Antibody mutations against a biotin/lipoyl attachment domain

The target is a biotin/lipoyl attachment domain-containing protein from Pseudomonadota: MMDVAVPADVWQDVEPGTEALVEAWLVKEGDRVKAGQVLAKVVIIKANVELTAPAAGVVDRILVAAEETFKAGQPLVRLRPTG

The starting antibody Fv, numbered sequentially along each chain, is: VH: EVQLQESGPSLVKPSQTLSLTCSVTGDSVTNGIWSWIRKFPGNKLEYMGYILPDGDAYYHPSLKSRISITRDTSKNQYYLQLNSVTTEDTATYYCASYFLDVWGAGTTVTVSS VL: DIVLTQSPATLSVTPGDSVSLSCRASQSVRDELHWYQQKSHESPRLLIKYTDELESGIPSRFSGSGSGTDFTLSINSVETEDFGMYFCQQDEEEPSTFGGGTKLEIK

All structures and outcomes here are computed predictions, and none has been measured.

Heavy Asp54 in CDR-H2 forms a salt bridge with target Arg32. Light Glu32 in CDR-L1 forms one with target Arg78, touches Met1 and lies near the like-charged Asp60. What follows from heavy p.Asp54Tyr with light p.Glu32Gly?

Result: The mutant is predicted to bind far worse, and the starting design stays. The model cannot place it reliably. Removing two salt bridges is a likely cause, though their shares cannot be separated.

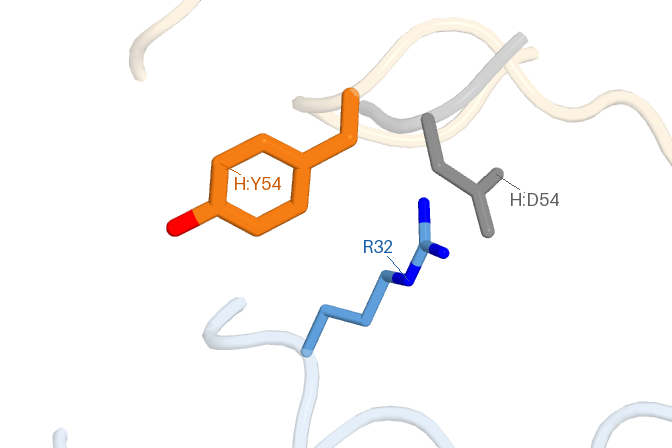
Heavy p.Asp54Tyr near target Arg32, with the old side chain gray, the new one orange and the target blue. Each close-up shows one of several predicted models, with close polar atoms joined by dashes; a bond that most other predictions lack is treated as absent in the text.

Heavy Asp56 in CDR-H2 only grazes target Arg32. Light Arg30 in CDR-L1 pairs with target Asp3, close to the positive Arg78. How does heavy p.Asp56Arg with light p.Arg30Ile fare?

Result: The pair is predicted to be very damaging and is dropped. No dependable pose emerges, but the new arginine may repel target Arg32, and isoleucine cannot form a salt bridge.

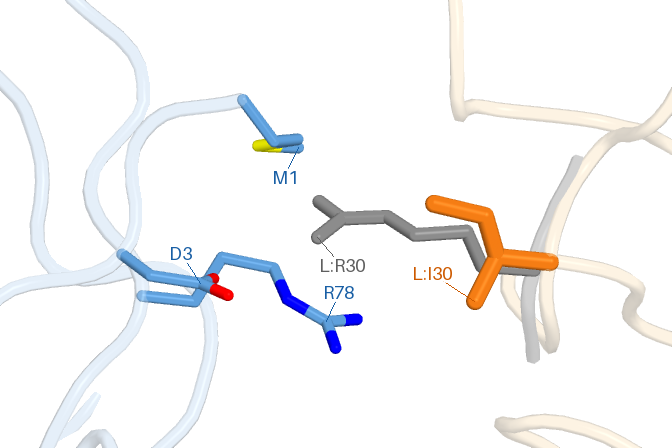
Light p.Arg30Ile, overlaid on the earlier design's pose, with target Met1, Asp3 and Arg78.

Heavy Leu52 in CDR-H2 rests against target Arg32, the salt-bridge partner of heavy Asp54. What do heavy p.Leu52Val and p.Asp54Glu do together?

Result: This mutant is predicted to bind better and becomes the best design so far. Val52 still touches Arg32, while Glu54 keeps the bridge and also lies against the arginine. Light Tyr50 gains a hydrogen bond to target Asp60. Glutamate's longer reach may help, but neither mutation is tested alone.

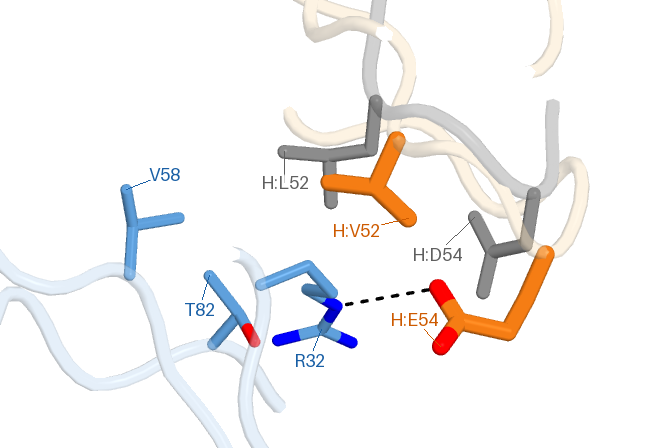
Heavy p.Leu52Val and p.Asp54Glu with target Arg32, Val58 and Thr82.

Heavy Tyr98 in CDR-H3 lies against target Val58 and Arg80 and hydrogen-bonds to the latter. What is the effect of heavy p.Tyr98Ala?

Result: The mutant is predicted to bind more weakly and is set aside. Alanine hardly reaches Arg80, and light Glu94 loses its salt bridge to that residue. Tyrosine probably matters because it offers both a broad ring and a hydroxyl.

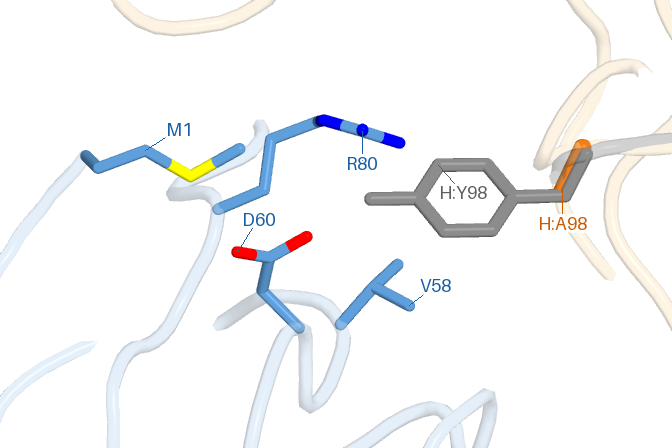
Heavy p.Tyr98Ala with target Met1, Val58, Asp60 and Arg80.

Light Glu94 in CDR-L3 forms a salt bridge with target Arg80. How does light p.Glu94Leu compare?

Result: It is predicted to be tolerated, with about the same binding, so Glu94 stays. Leucine rests against Arg80, and light Asp91 gains a backbone hydrogen bond to it. These contacts, and the salt bridge Asp91 already makes, may cover the loss.

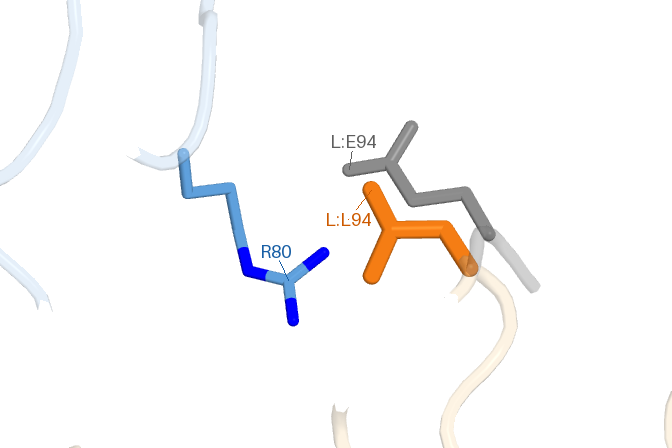
Light p.Glu94Leu with target Arg80.

Heavy Tyr58 in CDR-H2 touches target Thr82. Light Tyr50 in CDR-L2 lies against target Asp60 and Arg61 and hydrogen-bonds to Asp60. What happens with heavy p.Tyr58Ser and light p.Tyr50Glu?

Result: Predicted binding is much worse, and neither mutation is kept. The pose is uncertain. Losing two rings and putting an acid beside Asp60 could each contribute.

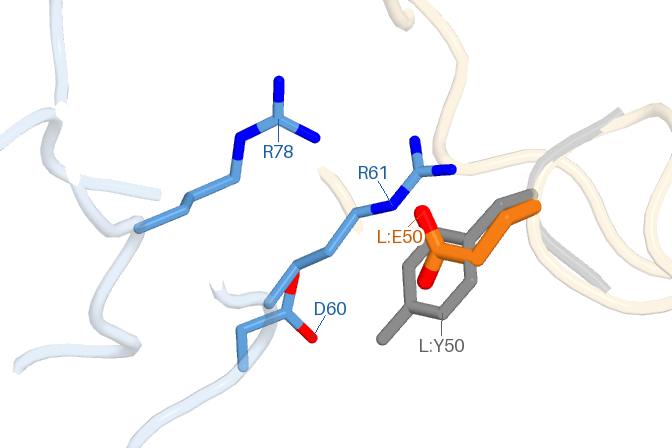
Light p.Tyr50Glu, overlaid on the earlier design's pose, with target Asp60, Arg61 and Arg78.

Light Arg30 pairs with target Asp3 and now also leans on Arg78. What does light p.Arg30Lys change?

Result: The mutant is predicted to bind far more weakly, so arginine stays. With no trustworthy pose, its contacts are unknown. Charge alone seems insufficient: arginine's flat guanidinium group may be needed to grip Asp3 with several hydrogen bonds.

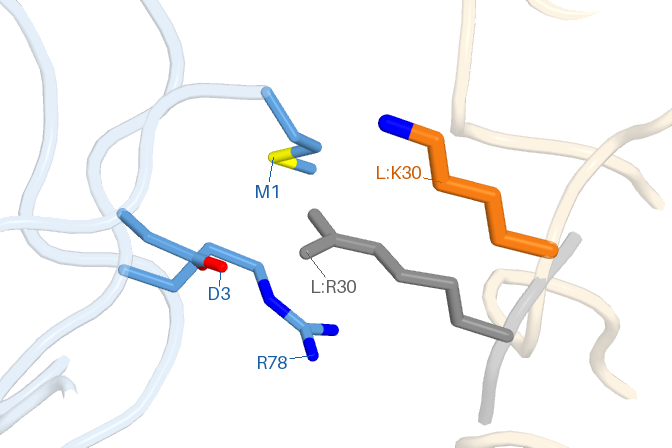
Light p.Arg30Lys with target Met1, Asp3 and Arg78.

Light Leu33 in CDR-L1 and Thr51 in CDR-L2 make no lasting contact with the target. What comes of light p.Leu33Val with p.Thr51Val?

Result: The pair is predicted to be advantageous and joins the best design so far. Neither valine steadily touches the target, and light Arg30 no longer leans on Arg78. The contacts do not explain the gain, though an effect on loop shape is possible.

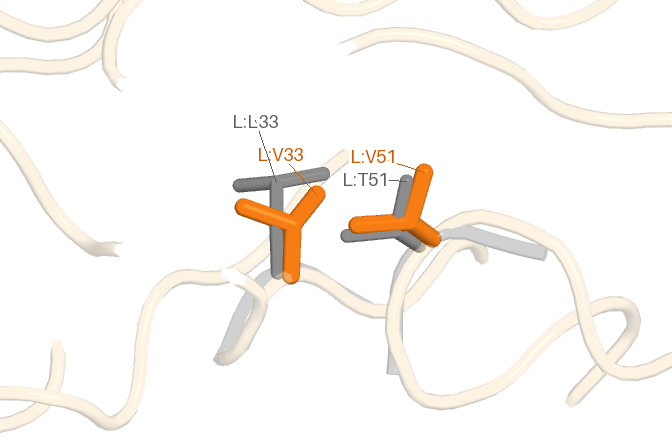
Light p.Leu33Val and p.Thr51Val, with no target residue near enough to draw.

Heavy Val52 touches target Arg32, and heavy Phe99 in CDR-H3 covers target Glu29 and Gly30. How does heavy p.Val52Ile with p.Phe99Thr do?

Result: It is predicted to bind much worse and is discarded. No reliable complex is found. Isoleucine resembles the leucine and valine already accommodated at 52, so the lost ring at 99 is the likelier, though unproven, cause.

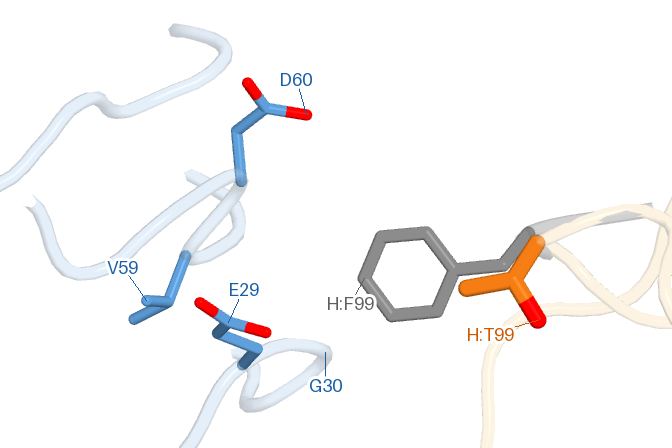
Heavy p.Phe99Thr, overlaid on the earlier design's pose, with target Glu29, Gly30, Val59 and Asp60.

Heavy Val52 has target Arg32 as its only partner. What does heavy p.Val52Tyr do on its own?

Result: This mutant is predicted to bind more tightly and is the new best design so far. Tyr52 spans Arg32 and Thr82, although heavy Tyr58 loses touch with Thr82. Heavy Asp56 gains a salt bridge to Arg32. The ring plausibly gives the arginine a broad surface and steadies it near both acids.

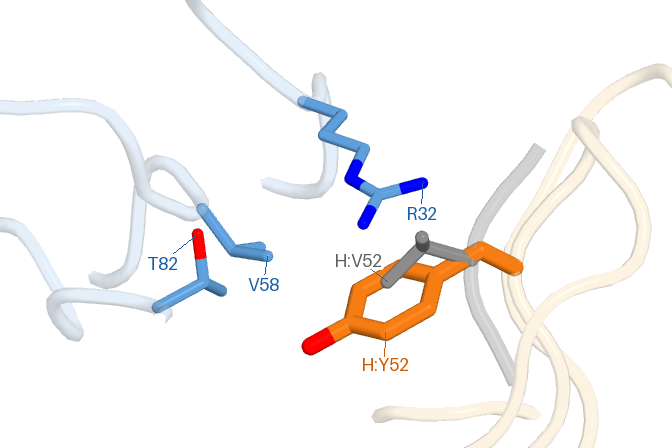
Heavy p.Val52Tyr with target Arg32, Val58 and Thr82.

Heavy Asp56 now pairs with target Arg32, while light Arg30 pairs with Asp3 and lies against Arg78. What follows from heavy p.Asp56Gln with light p.Arg30Trp?

Result: The combination is predicted to be severely damaging and is left behind. Its position on the target is unresolved. Both mutations remove a salt-bridging charge, and either could be responsible.

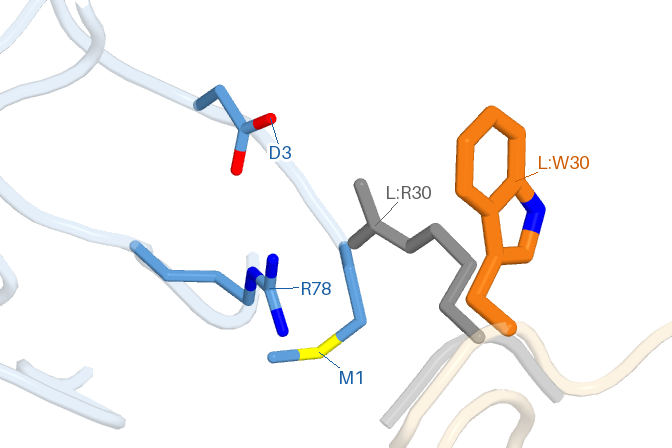
Light p.Arg30Trp with target Met1, Asp3 and Arg78.

Heavy Glu54 pairs with target Arg32, and heavy Tyr98 touches Val58 and hydrogen-bonds to Arg80. How do heavy p.Glu54Trp and p.Tyr98Val fare?

Result: Much weaker binding is predicted, so both are rejected. The model settles on no clear pose. Tryptophan lacks the negative charge and valine lacks the ring and hydroxyl, so both sites may suffer.

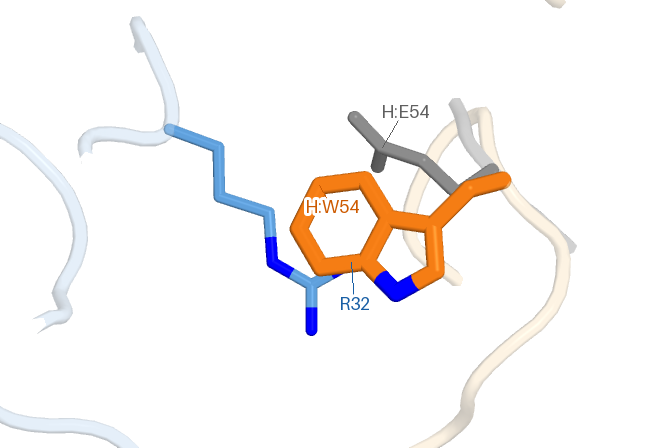
Heavy p.Glu54Trp, overlaid on the earlier design's pose, with target Arg32.

Heavy Ile33 in CDR-H1 sits against target Val58. Light Asp31 in CDR-L1 bridges target Arg61 and Arg78. What is the effect of heavy p.Ile33Ser with light p.Asp31Leu?

Result: The mutant is predicted to bind far worse and is not carried forward. Its pose is unreliable, perhaps because it gives up both a hydrophobic contact and an acid serving two arginines.

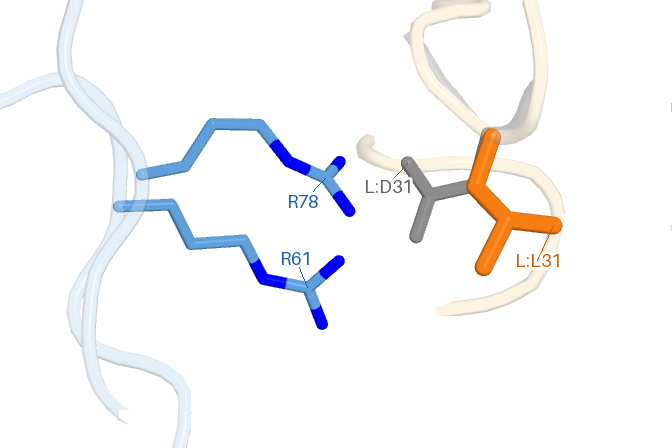
Light p.Asp31Leu with target Arg61 and Arg78.

Heavy Glu54 holds its salt bridge to target Arg32. What happens with heavy p.Glu54His alone?

Result: It is predicted to be highly damaging, and Glu54 remains. No convincing pose is found. This single mutation suggests that Arg32 needs an acid here, consistent with the tyrosine and tryptophan mutants, although ring bulk could also interfere.

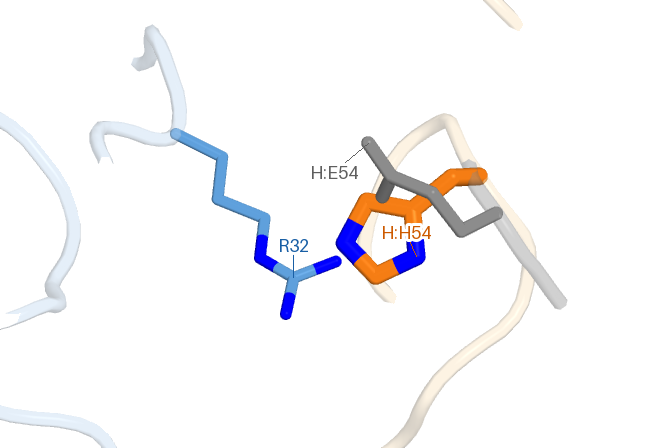
Heavy p.Glu54His with target Arg32.

Heavy Tyr52 spans target Arg32 and Thr82. Light Glu32 pairs with target Arg78, touches Met1 and lies near Asp60. What comes of heavy p.Tyr52Ser with light p.Glu32Gln?

Result: The mutant is predicted to bind much more weakly and is dropped. Ser52 reaches only Thr82, and heavy Asp56 loses its bridge to Arg32. Gln32 still touches Met1 and hydrogen-bonds to Asp60, but loses the Arg78 bridge. Easing the repulsion from Asp60 apparently cannot offset these combined losses.

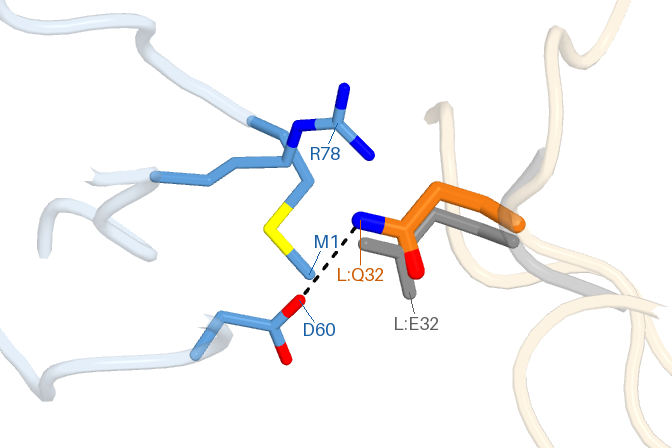
Light p.Glu32Gln with target Met1, Asp60 and Arg78.

The best design overall carries heavy p.Leu52Tyr and p.Asp54Glu with light p.Leu33Val and p.Thr51Val. It has a confidently modelled interface and is predicted to bind far better than the starting design.

Its sequence is: VH: EVQLQESGPSLVKPSQTLSLTCSVTGDSVTNGIWSWIRKFPGNKLEYMGYIYPEGDAYYHPSLKSRISITRDTSKNQYYLQLNSVTTEDTATYYCASYFLDVWGAGTTVTVSS VL: DIVLTQSPATLSVTPGDSVSLSCRASQSVRDEVHWYQQKSHESPRLLIKYVDELESGIPSRFSGSGSGTDFTLSINSVETEDFGMYFCQQDEEEPSTFGGGTKLEIK

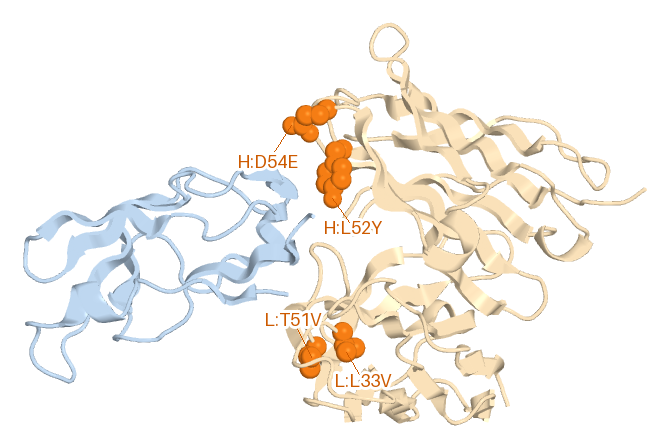
The final complex, with the target pale blue, the binder pale orange and the side chains that differ from the start as orange spheres.

The predictions favor acids and aromatic rings around the target's strand arginines. Target Arg32 is best met by tyrosine at heavy 52 and acids at heavy 54 and 56. Target Arg61 and Arg78 pair with light Asp31, Glu32 and Glu53. Target Arg80 takes light Asp91 and heavy Tyr98, while light 94 accepts glutamate or leucine. Target Asp3 favors arginine specifically at light 30.

Heavy Ile33 against Val58, heavy Phe99 over Glu29 and Gly30, and light Tyr50 beside Asp60 also look worth keeping, though each is changed only in a double mutant. The valines at light 33 and 51 are favored as a pair. The predictions argue against replacing light Arg30, even with lysine, removing the acid at heavy 54, or trimming the contacting rings to small side chains.